Engineer: A methionine sits at the start of a helix on our target, a response regulator from Gracilibacillus, and a 72-residue minibinder is modelled against that surface.

The target sequence is: MQKTVLVVDDQMGIRLLLEEVIQSEGYQVELAMNGREADEFIQKKAPDLIILDYKLPIIDGATLLKQLEDQGLMIPTIVMSGLPERAQEQVKGIKSVKKITEKPFQLDDMRQMVHSLLRE

The starting binder is: DPSERKIYEKYKPKLREFLREIRRELYSKGGLNREEINEEVREQFKEFLREEIEESEDPKEKELLRTILDVI

The two are predicted to dock like this:
Amino acid sequence: MQKTVLVVDDQMGIRLLLEEVIQSEGYQVELAMNGREADEFIQKKAPDLIILDYKLPIIDGATLLKQLEDQGLMIPTIVMSGLPERAQEQVKGIKSVKKITEKPFQLDDMRQMVHSLLRE
Amino acid sequence: DPSERKIYEKYKPKLREFLREIRRELYSKGGLNREEINEEVREQFKEFLREEIEESEDPKEKELLRTILDVI
């Protein structure tokens, strides 16, 4: 019943902010600092939504998402990027990517995207 | 990191209060007036963050607060 969001970002401020935003909407939150931690969590238990910094250390976001799709794990994903047009080109064809948002992002837009993708 | 968690716990109540205020205004009736009220709430919180950044002597605390300030 309670849905889980995985937030993947190497900046603590972003992880803290998104954790509070998403928890205030009634969802469970898990945090990862890089693509490896994200992959480890996802392999153990797939979340209902991923919020992912496009540029991650160790395993970048596009690589992680392609690997997950190749495994048949189709988890809805919001991609955050400082260069959203470039991120769009790199994730083109990855069906799990549902939204790409600019970083820095607007809190209200993030809340609306999360709600839209996690509709009851 | 324990030091980052202490910083998080210090600012968590203020962040929750801000998010609650923004959420309440989003669910109120009245279209465009929402944008103006939300902007005032954001500016008050931004000013709080700027003052905390100025007074802080902890580089990790400053970095966290600046990151939050950049996205709200």

Analyst: Every structure and binding effect we discuss is computed, and none is measured.

Engineer: Round one is Leu19Phe, in the binder's first helix, where the leucine rests against target Glu20 and Val21. What happens?

Analyst: Predicted affinity rises sharply, and this becomes the parent sequence for further mutations. Phe19 meets target Leu107 instead, probably a better partner for a large nonpolar ring. Binder Lys12 gains a salt bridge to target Glu19, and binder Asn38 a hydrogen bond to target Asp108, though Lys12 and its neighbour Leu15 lose some packing.

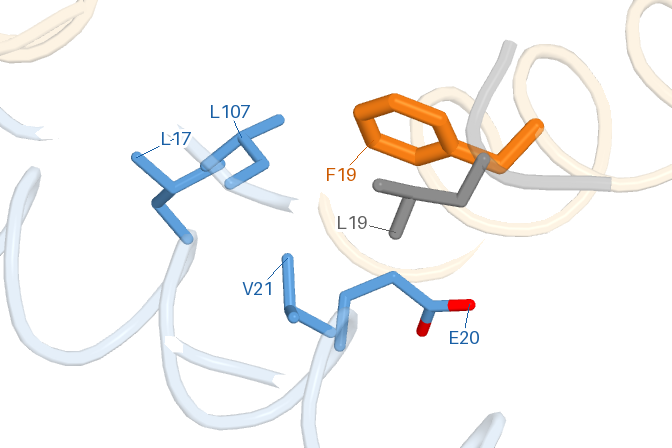
Leu19Phe, with the old side chain gray, the new one orange, and target Leu17, Glu20, Val21 and Leu107 blue. Here and below, any dashes link polar atoms that lie close in one sampled model; the discussion ignores those that don't recur across predictions.

Engineer: What about Glu4Ile? That glutamate, early in the first helix, lies against target Met12.

Analyst: It ranks lower, so Glu4 stays. Isoleucine also touches Met12, so the contacts offer no explanation. An acidic residue may better suit the start of a helix.

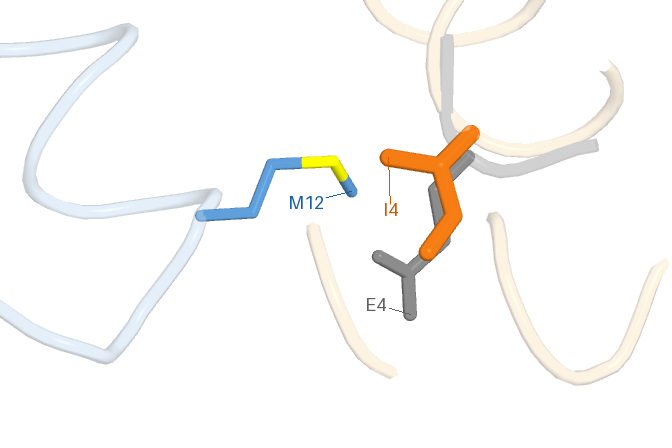
Glu4Ile beside target Met12.

Engineer: And Asp70Asn, in the third helix, where the aspartate grazes target Pro104?

Analyst: Predicted affinity is essentially unchanged, and the mutation is not kept. Asparagine grazes Pro104 too, suggesting the charge matters little.

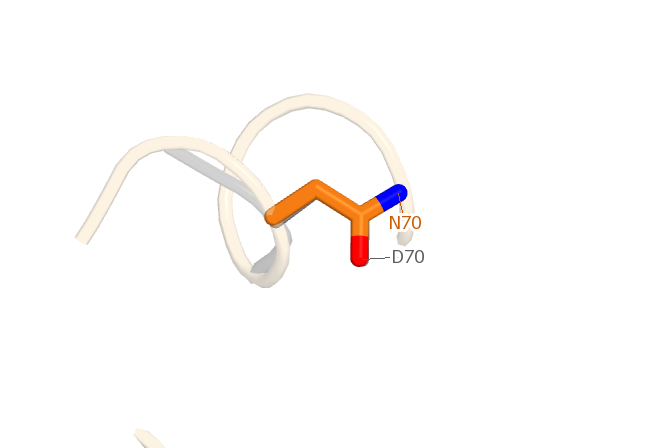
Asp70Asn, with no target residue close enough to draw.

Engineer: Leu15Asn changes a first-helix residue that leans on target Leu16. How does it fare?

Analyst: It is expected to be a much weaker binder, so Leu15 remains. Asparagine scarcely reaches Leu16, the binder shifts, and its Tyr8 and Lys12 lose their bonds to target Glu19. New contacts with target Glu20 and Ser24 apparently cannot replace a hydrophobic anchor.

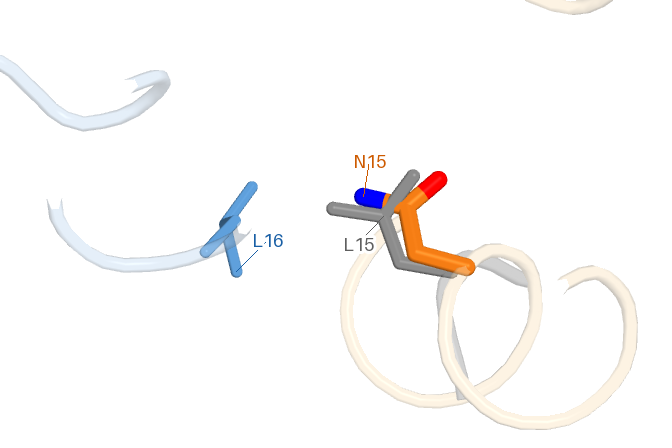
Leu15Asn near target Leu16, with the old binder laid onto the new pose.

Engineer: What does Glu4Asp do, back at the glutamate touching target Met12?

Analyst: The predicted effect is positive, and Asp4 joins the parent sequence. It still touches Met12, so the contacts do not explain the gain. Aspartate keeps the charge and may stabilize the helix's first turn.

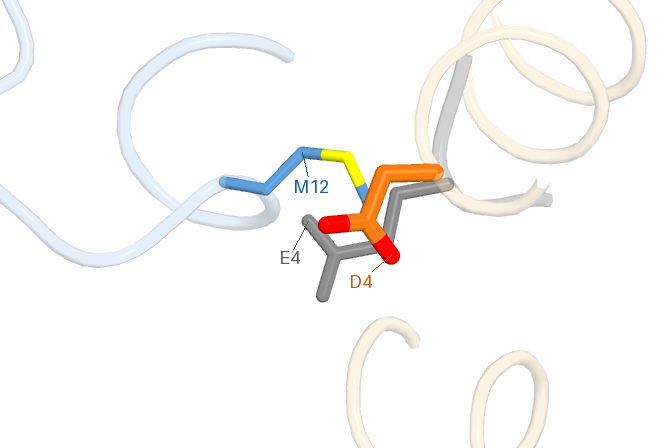
Glu4Asp beside target Met12.

Engineer: Next is Arg16Pro, in the first helix. The arginine lies along target Glu20.

Analyst: Predicted affinity falls, and Arg16 is retained. Proline still meets Glu20, but binder Leu64 and Val71 lose contact with target Leu16 and Ile14, respectively. Proline lacks a backbone amide hydrogen and probably distorts the helix.

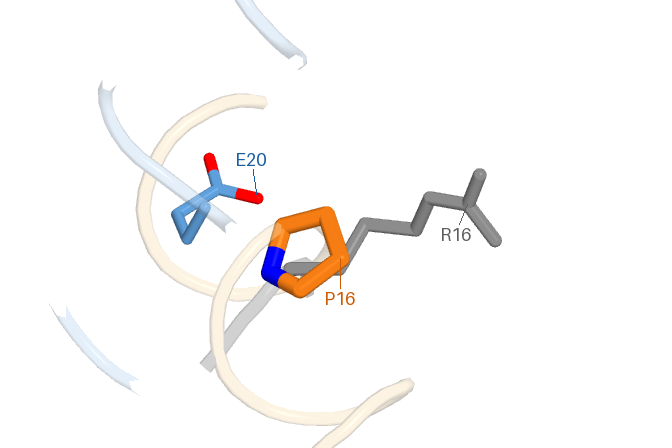
Arg16Pro beside target Glu20.

Engineer: How about Val71Leu? This third-helix valine nestles against target Ile14, Lys103 and Phe105, with a backbone-to-backbone hydrogen bond to Phe105.

Analyst: It ranks far lower and is dropped. Leucine keeps those interactions and adds target Leu17, so lost contacts are not the cause. The site may fit compact valine more comfortably.

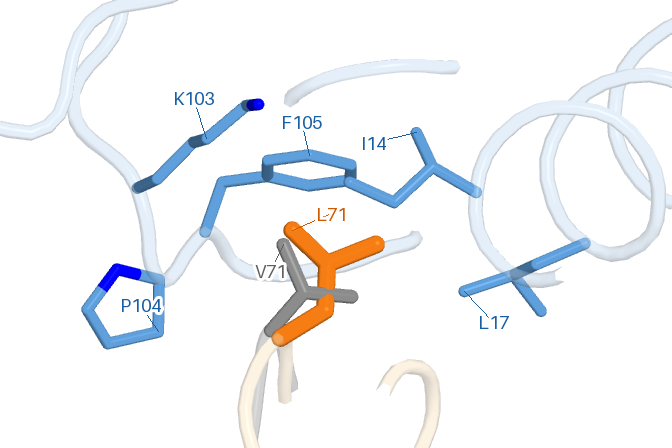
Val71Leu among target Ile14, Leu17, Lys103, Pro104 and Phe105.

Engineer: In the same helix, Ile68Met replaces a residue sitting on target Gly13 and Leu17. What follows?

Analyst: The predicted effect is negative, so Ile68 stays. Methionine keeps Gly13 but trades Leu17 for Leu16, while binder Tyr8 loses target Met12. The flexible chain may fill this space less well than a branched one.

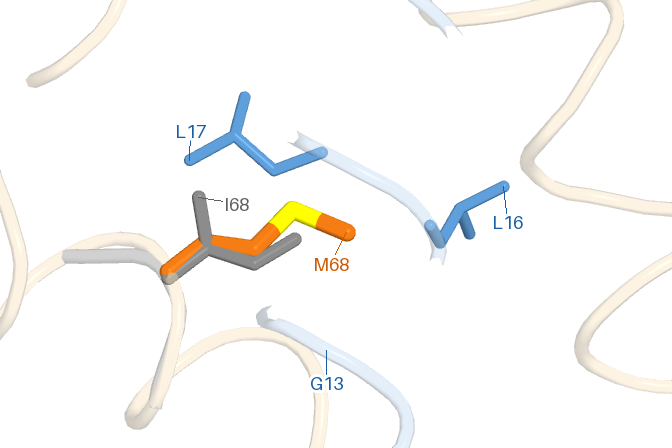
Ile68Met with target Gly13, Leu16 and Leu17.

Engineer: Round nine is Tyr11Asp, in the first helix. The tyrosine only brushes target Leu16.

Analyst: Predicted affinity falls steeply, and the parent sequence stands. The variant cannot be placed reliably on the target, so its contacts are unknown. The ring may support the binder's own fold in a way a small, charged residue cannot.

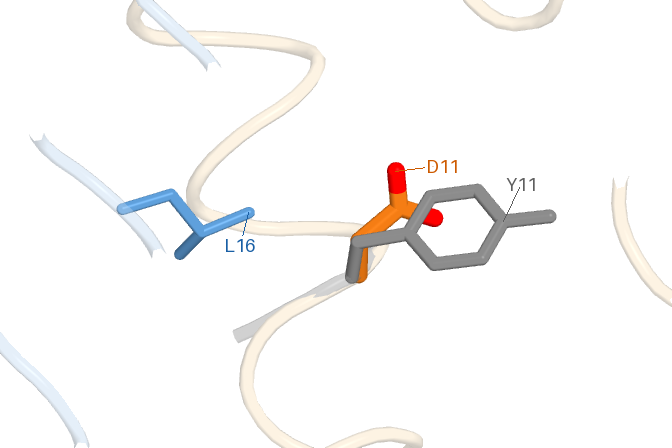
Tyr11Asp near target Leu16, with the variant laid onto the earlier design's pose.

Engineer: And Arg34Leu, in the second helix, where arginine lightly touches target Asp108 and Gln112?

Analyst: That is expected to be a far weaker binder, so Arg34 remains. Leucine finds no stable target contact. The first helix gains some packing, but binder Asn38, Phe45 and Thr67 lose theirs against target Asp108, Leu17 and Gln11, respectively. Positive charge near Asp108 may help orient the binder.

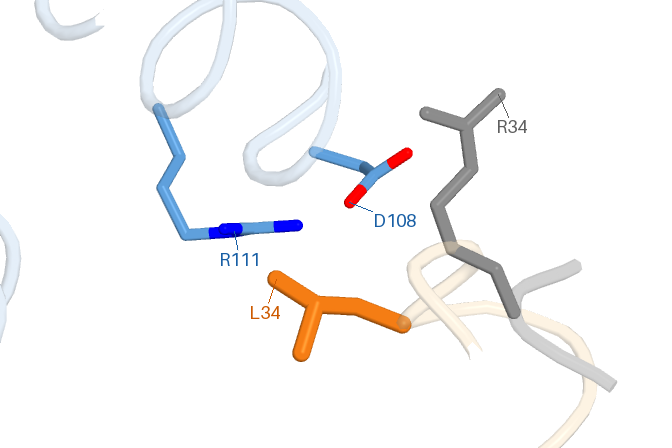
Arg34Leu near target Asp108 and Arg111, with the old binder laid onto the new pose.

Engineer: Arg42His is also in the second helix, where this arginine just reaches target Gln106. What is the result?

Analyst: It ranks higher and enters the parent sequence. Histidine settles against Gln106 and hydrogen-bonds to the backbone of target Leu107. Its compact ring seems to put a polar group at a suitable distance.

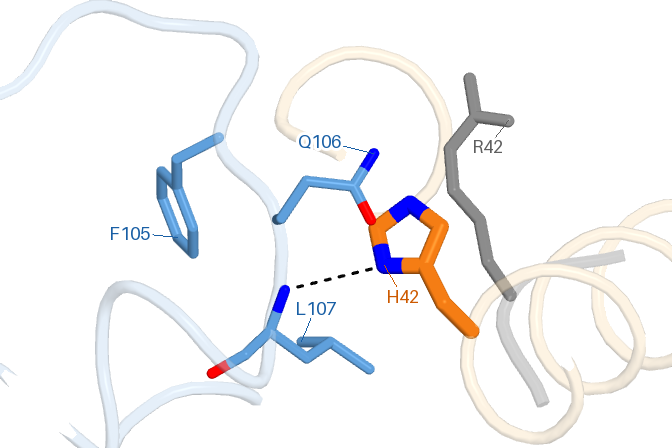
Arg42His with target Phe105, Gln106 and Leu107.

Engineer: Val71Leu comes up again on this new parent sequence, with valine still against target Ile14, Lys103 and Phe105.

Analyst: Predicted affinity falls, so Val71 stays. Leucine preserves those contacts and the backbone hydrogen bond, which leaves the loss unexplained, though a tight space would fit both rounds.

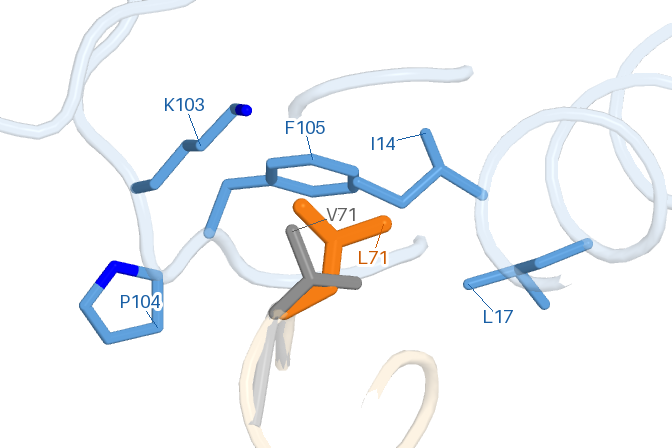
Val71Leu among target Ile14, Leu17, Lys103, Pro104 and Phe105.

Engineer: What of Ser28Ala? That first-helix serine has no lasting contact with the target.

Analyst: The predicted effect is neutral, and Ser28 is kept. Alanine makes no steady contact either, so the position appears to lie outside the interface.

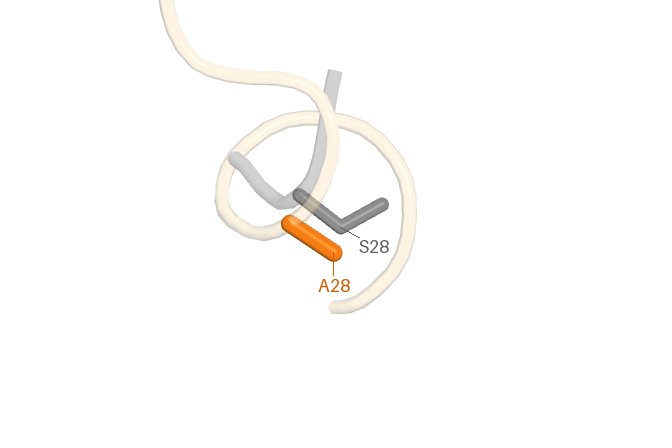
Ser28Ala, with no target residue near enough to show.

Engineer: Leu64Val alters a third-helix residue covering target Met12 and Gly13. How does it compare?

Analyst: It ranks about level and is not adopted. Valine keeps only Met12. Binder Ile7 gains contact with Met12 while binder Lys12 loses target Leu16, so the changes may balance.

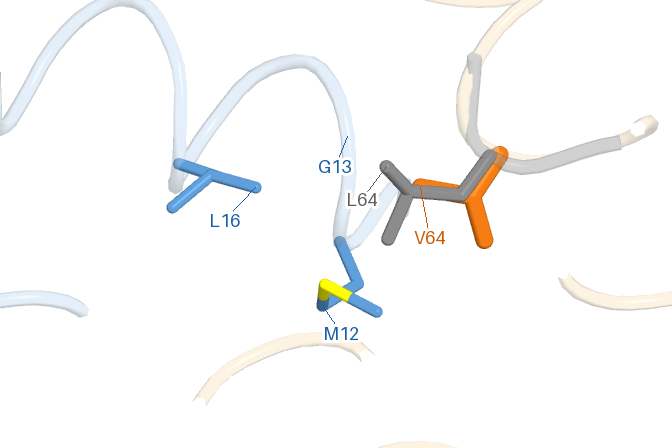
Leu64Val with target Met12, Gly13 and Leu16.

Engineer: Then Tyr11Trp, at the tyrosine that skims target Leu16?

Analyst: Predicted affinity holds steady, and Tyr11 remains. Tryptophan also just skims Leu16. Taken with the aspartate result, this suggests that a bulky ring matters here for the binder's structure.

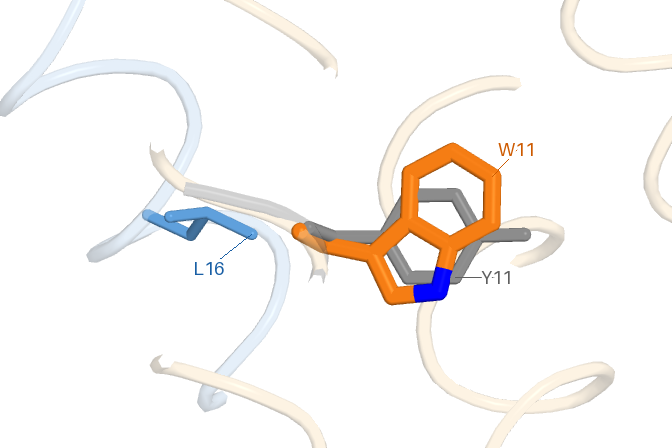
Tyr11Trp near target Leu16.

Engineer: How does Glu39Asp do? This second-helix glutamate has no consistent target partner.

Analyst: It ranks about the same, leaving the parent sequence as it is. Aspartate finds no partner either, so side-chain length probably matters little.

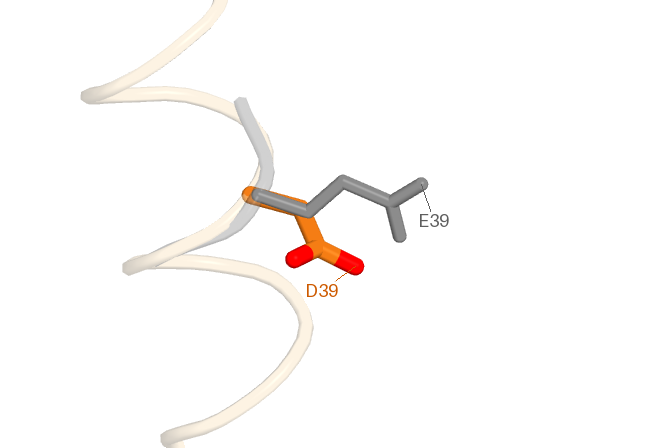
Glu39Asp, with no target residue within drawing range.

Engineer: Ile72Glu changes the loop residue at the binder's C-terminus, which rests on target Leu107. What happens there?

Analyst: The predicted effect is strongly negative, so Ile72 stays. Glutamate loses Leu107 and only grazes target Phe105 and Gln106. Binder His42 loses its Gln106 packing and its hydrogen bond, and binder Val71 loses target Lys103. A charge probably suits this hydrophobic patch poorly.

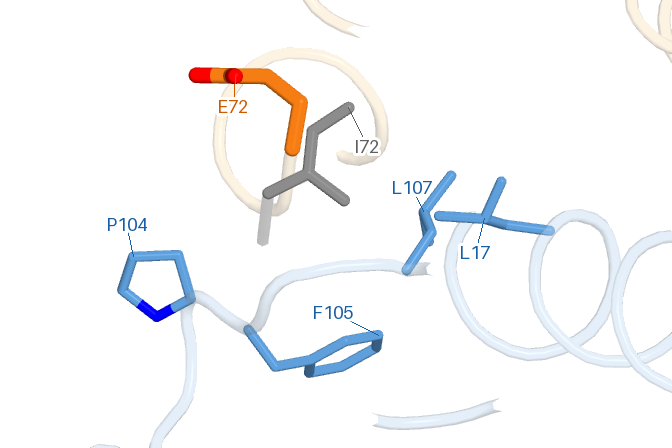
Ile72Glu with target Leu17, Pro104, Phe105 and Leu107.

Engineer: Which design comes out best overall?

Analyst: Glu4Asp/Leu19Phe/Arg42His, which is expected to be a much stronger binder than the start. Its sequence is: DPSDRKIYEKYKPKLREFFREIRRELYSKGGLNREEINEEVHEQFKEFLREEIEESEDPKEKELLRTILDVI

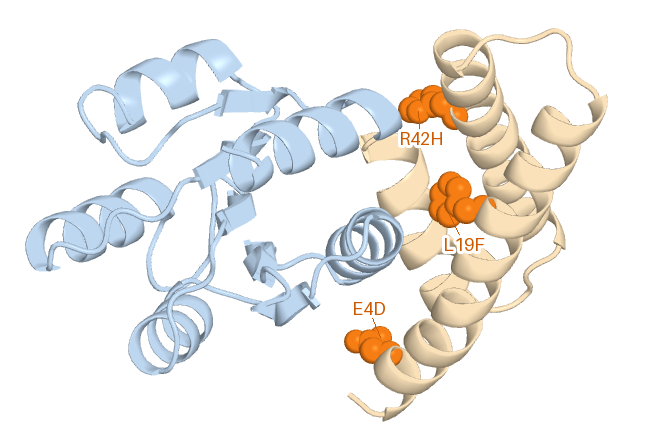
The final complex, with the target pale blue, the binder pale orange and the Glu4Asp/Leu19Phe/Arg42His side chains as orange spheres.

Engineer: So what does this target want from a binder?

Analyst: The predictions favor well-fitted hydrophobic side chains on two neighbouring patches. Binder Tyr8, Leu15, Phe45, Leu64 and Ile68 cover the target helix bearing Met12, Gly13, Leu16 and Leu17. Around target Phe105 and Leu107, the binder does best with aromatic Phe19, compact Val71 and nonpolar Ile72.

They also favor polar partners at the edges: binder Asp4 by target Met12, Lys12 and Arg16 facing target Glu19 and Glu20, Arg34 and Asn38 near target Asp108, and His42 at the backbone of target Leu107.

In the binder, they argue against polar replacements for Leu15 or Ile72, proline at 16, longer chains at 68 or 71, and aliphatic residues at 4 or 34. They also favor keeping an aromatic ring at 11, even though it hardly meets the target.